Researcher: The target is the chemotaxis protein CheW from Cyanobacteriota.

Target sequence: MAQDYFRVRVSGSVQLAVPLNQIETVLQIDRRLICPIPGVPSGLLGVVNRRGILTWVLDLSHFLELEPLSAPPNRKLAAISLIPADSDAVPDKQTSPKSVACIVEELEGIFTPPKIKPIRKRLKSRLRPILVDLAYYENSGIAILNPTALLHTLYTEANPI

Starting minibinder sequence: MSSEEKKIEKIRAKLEEELMDLFIKGEKLGPSMKTKRKLISVFYNYKKPEKPPTPEELREFIKQAKAVVKIAEEEKAAQ

Folding the sequences together gives this model.
């Protein structure tokens, strides 16, 4: 069964494909309205209140060790909110927002890749579970983000043992 | 900014607020994959242009978002 992806440009010239079935929603983030939270990993910019919905904001370019966002701070950016991980990975049922919205520089639309292949390039061990496959589209391979692995890595880094 | 431009910007701001409320409403309804795809597509089309949408364009996006939200409401009622 063919699967749909949402293509984004994270920063610079780097594109990713996000599985559409793991996207909660797309939204607009005003970075000036993010409430910073002390003690979190630097890629987690903080929390926004979206008409009563509390959402973590992740600087995806920073998290993936890519070029910084080039958009000026006063420009509202698109973000992709990932479906929360329900699991034992959350240590406290009282934890507040489970949704994580990933800021990107540009939305590039929905596509259905004709072919998916494993990434053969060696990646840093941190990134291997997050970027496993390539979606081939328009004569190029686009790395597919694994949102479950991203959220697991993010949670682990926020709560080191 | 002229008096006419200020009136247009006030109208735009109100319409954008309404559109964002519709996207939030759609999100809270937990729509099916098919309906979610439609809602995401409306947002993408709203966000894609470099220029801010005109009030007439915003009214069209609101119409589209309302139609998708109605489908999401019908899906939830059928569960």
């Amino acid at each position: 069964m063919a699967q749909d992806y949402f293509r984004v440009r994270v920063s610079g010239s780097v594109q990713l494909a996000v599985p559409l079935n793991q996207i909660e929603t797309v939204l607009q983030i005003d970075r000036r309205l993010i409430c910073p939270i002390p003690g979190v990993p630097s890629g987690l910019l903080g929390v926004v209140n979206r008409r009563g919905i509390l959402t973590w904001v992740l600087d995806l370019s920073h998290f993936l060790e890519l070029e910084p966002l080039s958009a000026p701070p006063n420009r509202k950016l698109a973000a992709i909110s990932l479906i929360p991980a329900d699991s034992d990975a959350v240590p406290d049922k009282q934890t507040s927002p489970k949704s994580v919205a990933c800021i990107v520089e540009e939305l590039e639309g929905i596509f259905t890749p004709p072919k998916i292949k494993p990434i053969r390039k060696r990646l840093k061990s941190r990134l291997r579970p997050i970027l496993v496959d390539l979606a081939y589209y328009e004569n190029s391979g686009i790395a597919i983000l694994n949102p479950t692995a991203l959220l697991h890595t993010l949670y682990t880094e926020a709560n080191p043992i | 900014m002229s008096s006419e431009e200020k009136k247009i910007e006030k109208i735009r701001a109100k319409l954008e607020e309404e559109l964002m409320d519709l996207f939030i409403k759609g999100e809270k309804l937990g729509p099916s994959m098919k309906t979610k795809r439609k809602l995401i597509s409306v947002f993408y089309n709203y966000k894609k242009p470099e220029k801010p949408p005109t009030p007439e364009e915003l009214r069209e996006f609101i119409k589209q978002a309302k139609a998708v939200v109605k489908i999401a409401e019908e899906e939830k009622a059928a569960q």

Modeller: Every gain, loss or unchanged result here, like every structure, is computed rather than measured.

Researcher: What does E27R, in the binder's first helix, do?

Modeller: The modelled interaction gets much weaker. Binder Glu27 forms a salt bridge with target Arg50 and rests against Thr25, though close to the like-charged Glu24. The arginine variant has no reliable pose, so the lost bridge is only a possible cause.

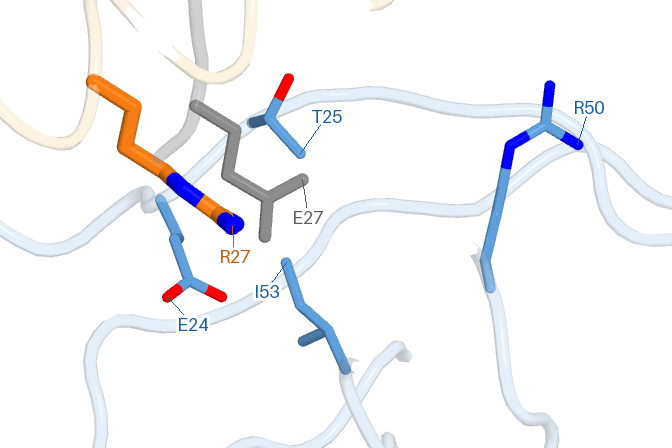
E27R near target Glu24, Thr25 and Arg50, with the old side chain gray, the new one orange and target residues blue. Only one of the repeated predictions is pictured each time, with dashes for its possible hydrogen bonds; only those that persist from model to model count as bonds in the text.

Researcher: And M33S, in the second helix?

Modeller: Predicted binding is about the same. Methionine touches target loop residues Leu20 and Asn21, while serine makes no lasting contact, which suggests that this packing adds little. The starting design remains the incumbent, our best so far.

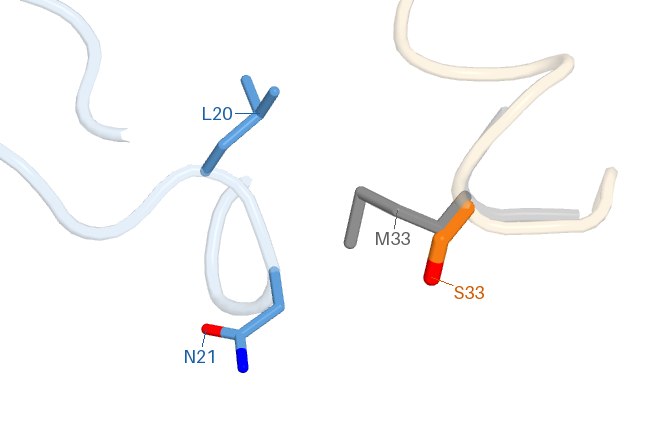
M33S beside target Leu20 and Asn21.

Researcher: What about K36Y, a turn further along?

Modeller: It is a far poorer predicted binder. Lysine donates a hydrogen bond to the backbone of target Ile23. Tyrosine may fail to replace that bond here, but its placement is too uncertain to tell.

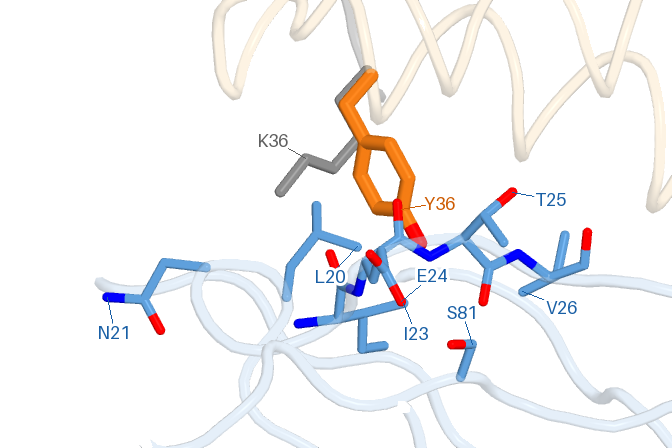
K36Y laid onto the earlier design's pose, near target Leu20, Ile23 and Glu24.

Researcher: How does Y44D fare in the same helix?

Modeller: The modelled interaction weakens sharply. Tyrosine covers a strand surface formed by target Phe6, Leu107, Glu108 and Gly109. Aspartate yields no dependable pose, plausibly because it removes the broad ring and brings negative charge toward Glu108.

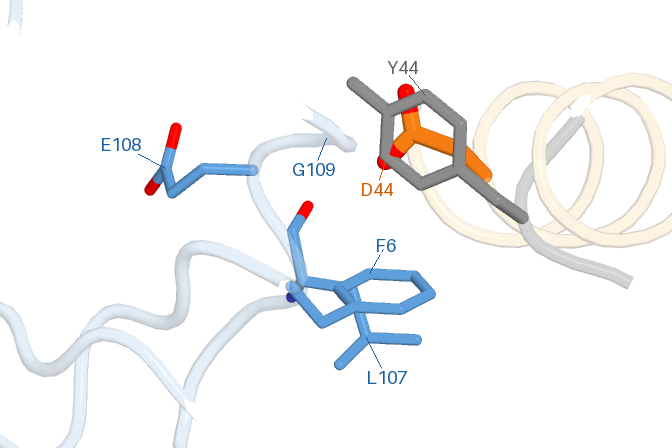
Y44D with target Phe6, Leu107, Glu108 and Gly109.

Researcher: Back in the first helix, what happens with E27T?

Modeller: Predicted binding is much weaker. Threonine is short and neutral, so it cannot reproduce glutamate's salt bridge to target Arg50. That may explain the drop, although the new contacts are unresolved.

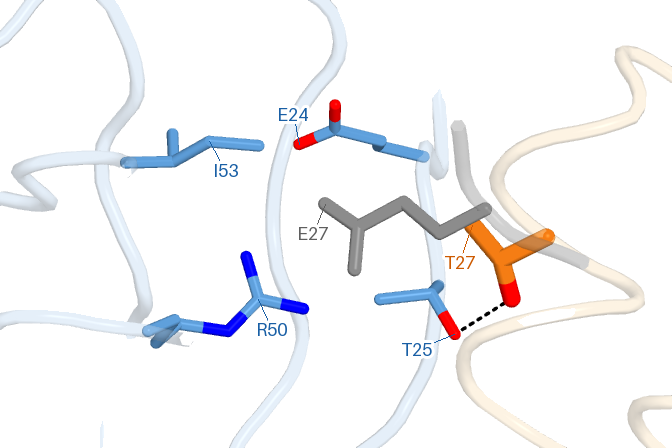
E27T near target Glu24, Thr25 and Arg50.

Researcher: And E27Q?

Modeller: This is also a far poorer predicted binder, with no trustworthy pose. Glutamine keeps roughly the size and shape of glutamate without its charge. I infer that the starting design depends on the charge pairing with target Arg50.

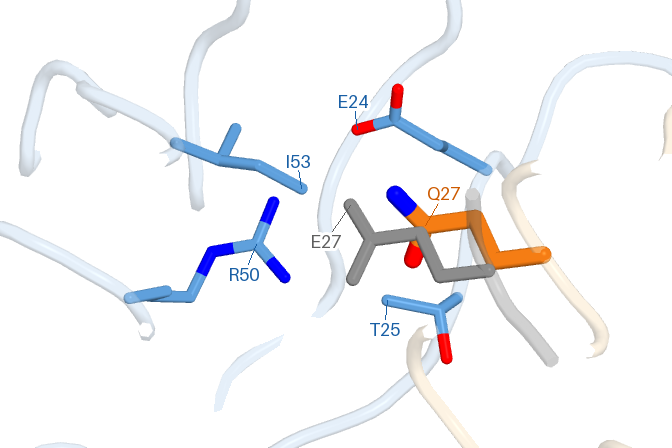
E27Q beside target Glu24, Thr25 and Arg50.

Researcher: What does I40V do in the middle of the second helix?

Modeller: It makes the modelled interaction far weaker. Isoleucine sits against target Phe6 and Val26, both hydrophobic strand residues. Valine is just one carbon smaller and may leave that spot underfilled, but there is no firm pose to confirm it.

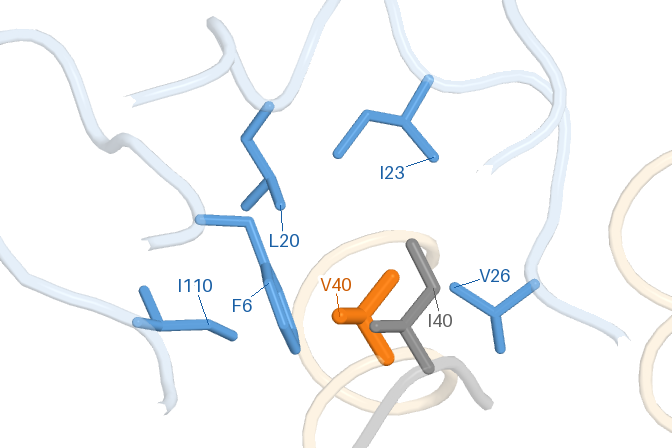
I40V among target Phe6, Leu20, Val26 and Ile110.

Researcher: How about R37Y, a turn earlier?

Modeller: The result is a much poorer predicted binder. Arginine pairs its charged tip with target Asp4 and lies against Leu20 and Ile110. The variant cannot be placed reliably, perhaps because tyrosine offers bulk without that salt bridge. The starting design is still the incumbent.

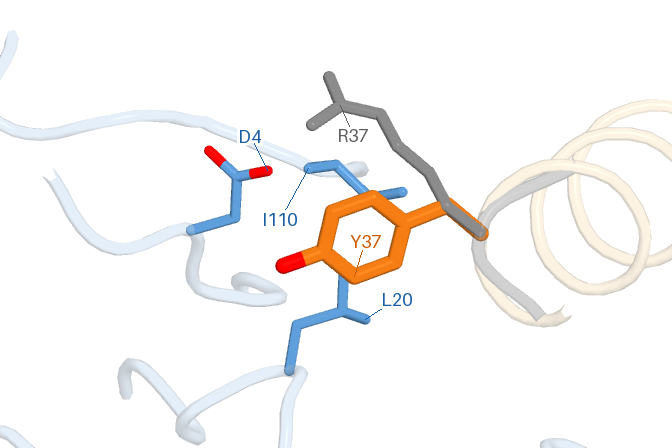
R37Y laid onto the earlier design's pose, with target Asp4, Leu20 and Ile110.

Researcher: What comes of K47L, toward the end of the second helix?

Modeller: The modelled interaction gets stronger, and this becomes the incumbent. Lysine hydrogen-bonds to target Gln28 and the backbone of Lys76, and touches Ala78. Leucine instead settles on the target strand at Val26, Leu27 and Gln28, while binder Phe43 loses contact with Gln28 and Leu107. Nonpolar packing on this strand seems worth more than the polar contacts it replaces.

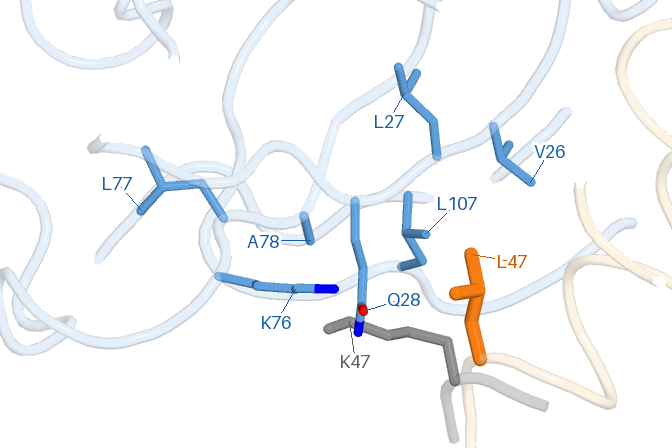
K47L with target Val26, Leu27, Gln28, Lys76 and Ala78.

Researcher: From that design, what does L47F give?

Modeller: A poorer predicted binder, so Leu47 stays. Phenylalanine reaches the same target residues as leucine and adds Leu107. The contacts don't explain the decline, but they show that touching more of the target need not help.

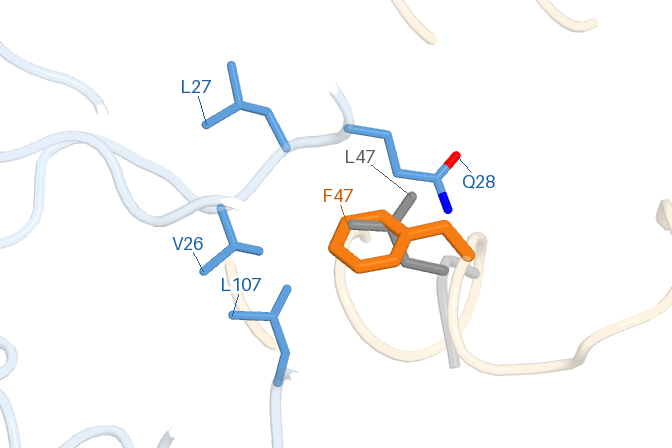
L47F against target Val26, Leu27, Gln28 and Leu107.

Researcher: What happens in the round with Y44S?

Modeller: The modelled interaction gets weaker. In the incumbent, binder Tyr44 covers its strand patch and also hydrogen-bonds to the backbone of target Glu108. Serine retains only Phe6, although binder Leu47 now reaches target Leu107. Together with Y44D, this suggests that the large side chain matters, so Tyr44 is kept.

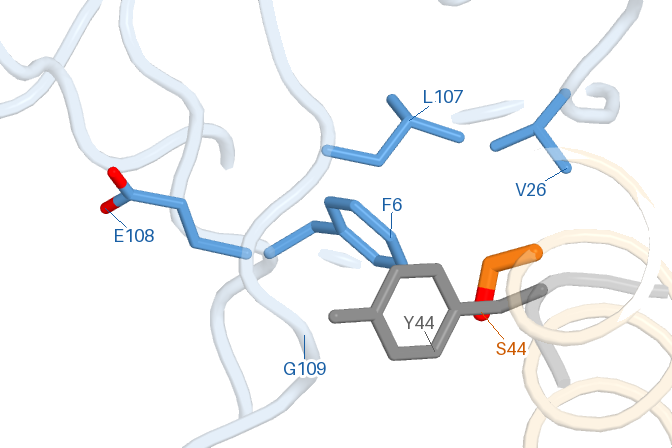
Y44S near target Phe6, Leu107, Glu108 and Gly109.

Researcher: And the neighbouring mutation, F43K?

Modeller: It gives a far better predicted binder, which takes over as incumbent. Phenylalanine leans on target Val26 and Leu27. Lysine still lies against Val26, and adds hydrogen bonds to that residue's backbone and to Thr25. The strand appears to suit a flexible carbon chain ending in a donor. Binder Glu27 also gains a hydrogen bond to target Thr25 and is no longer close to the negative Glu24, which may contribute.

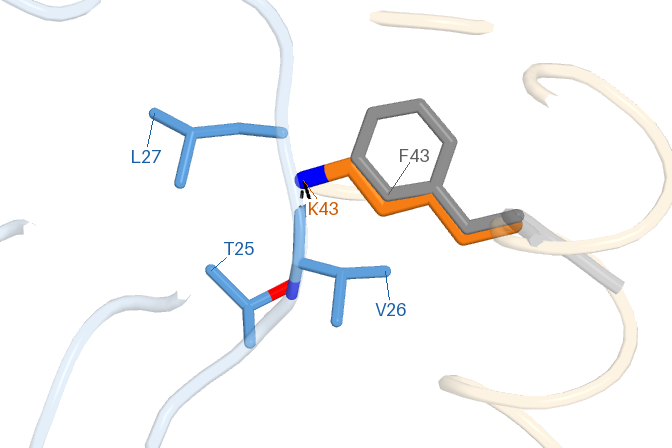
F43K beside target Thr25, Val26 and Leu27.

Researcher: With F43K+K47L in place, what does K36W do?

Modeller: Predicted binding is essentially unchanged, and Lys36 stays. Here lysine bonds to the backbones of target Leu20 and Ile23. Tryptophan keeps the Leu20 bond and spreads over Leu20, Ile23 and Glu24, while binder Glu27 loses its packing against Thr25. These changes may balance out. Since this larger ring is tolerated, bulk alone is an unlikely explanation for K36Y, though that mutation sits in a different background.

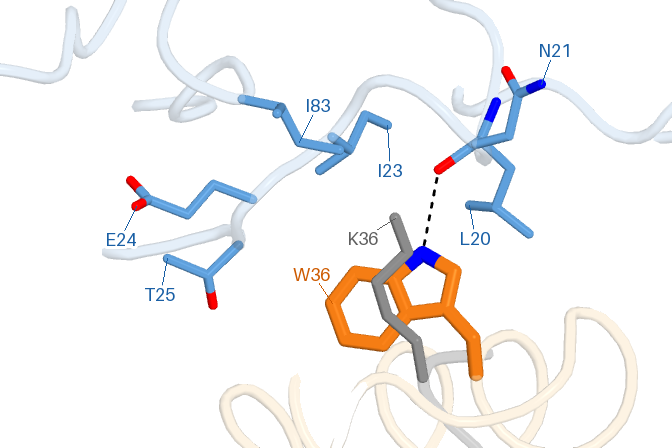
K36W with target Leu20, Ile23 and Glu24.

Researcher: What does E27R do on this incumbent?

Modeller: The modelled interaction gets stronger, and the mutation is carried forward. In this background, Glu27 touches and hydrogen-bonds to target Thr25 but has no salt bridge to Arg50. Arginine rests against target Glu24 instead, where positive charge may be welcome, although no salt bridge is predicted. The same mutation badly hurts the starting design. A plausible reading is that glutamate becomes dispensable once Lys43 and Leu47 hold the strand, though these rounds don't separate their roles in the reversal.

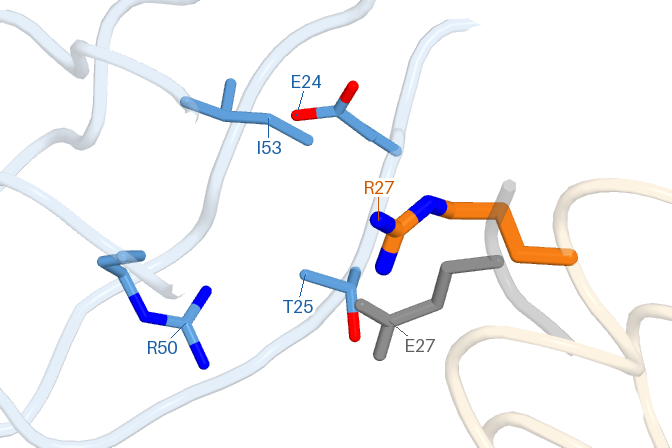
E27R near target Glu24, Thr25, Arg50 and Ile53.

Researcher: How does R27K compare?

Modeller: It is about as good a predicted binder, so Arg27 remains. Lysine keeps the contact with target Glu24 and forms a salt bridge to it, but also approaches the positive Arg50. Elsewhere, binder Arg37 gains a hydrogen bond to target Thr112. The added attraction and repulsion may roughly cancel.

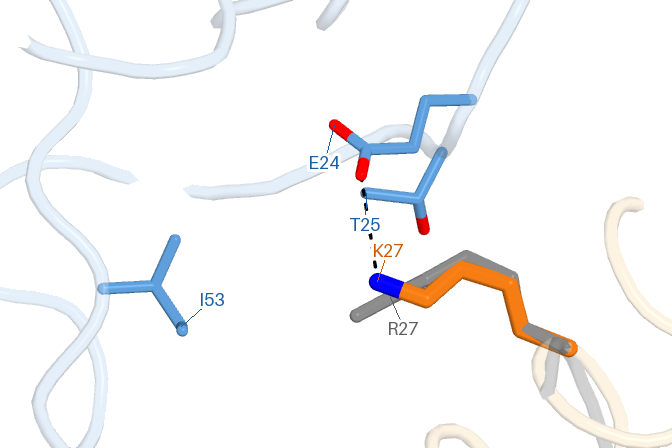
R27K beside target Glu24, Thr25 and Ile53.

Researcher: And S41W, in the second helix?

Modeller: The modelled interaction holds steady, and the incumbent stands. Serine only grazes target Ile110. Tryptophan packs against it, but binder Ile40 loses its own contact with that residue, so one contact seems merely to replace another.

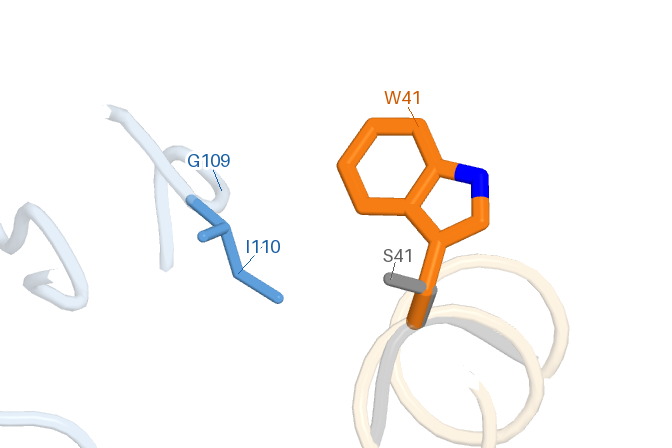
S41W next to target Gly109 and Ile110.

Researcher: Which design is best overall?

Modeller: The one carrying E27R+F43K+K47L. It is a far better predicted binder than the start, and its interface is modelled with confidence.

Final sequence: MSSEEKKIEKIRAKLEEELMDLFIKGRKLGPSMKTKRKLISVKYNYLKPEKPPTPEELREFIKQAKAVVKIAEEEKAAQ

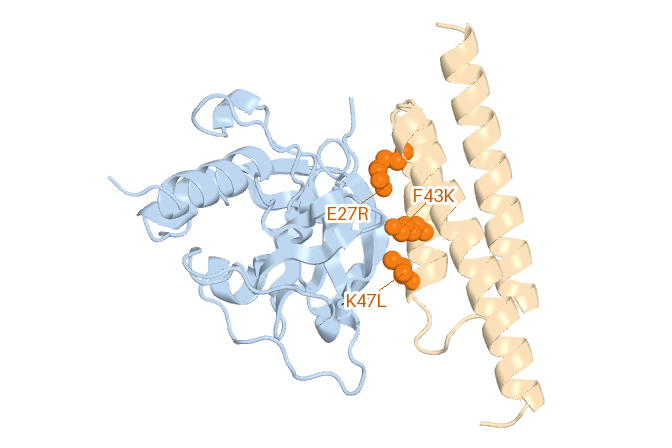
The whole final complex, with the target pale blue, the binder pale orange and the side chains changed by E27R+F43K+K47L as orange spheres.

Researcher: So what does this target want from a binder?

Modeller: The predictions favor a second helix that combines fitted packing with hydrogen bonds to the target's backbone. Binder Ile40 covers target Phe6 and Val26, Tyr44 covers Phe6 and Leu107 through Gly109, and Leu47 lies along Val26 through Gln28. On the polar side, binder Lys43 bonds to target Thr25 and Val26, Lys36 bonds to Leu20 and Ile23, and Arg37 pairs with Asp4. In the first helix, binder Asp21 and Ile24 meet target Arg51, though no round tests them.

The predictions argue against shrinking binder residues 40 or 44, against tyrosine at 37, and against phenylalanine at 43 or 47. Position 36 fares badly with tyrosine in the starting design but accepts tryptophan later, while serine at 33 and tryptophan at 41 make little difference. Position 27 depends on context: glutamate is favored while it bridges to target Arg50, and a long positive side chain beside target Glu24 is favored once Lys43 and Leu47 are present.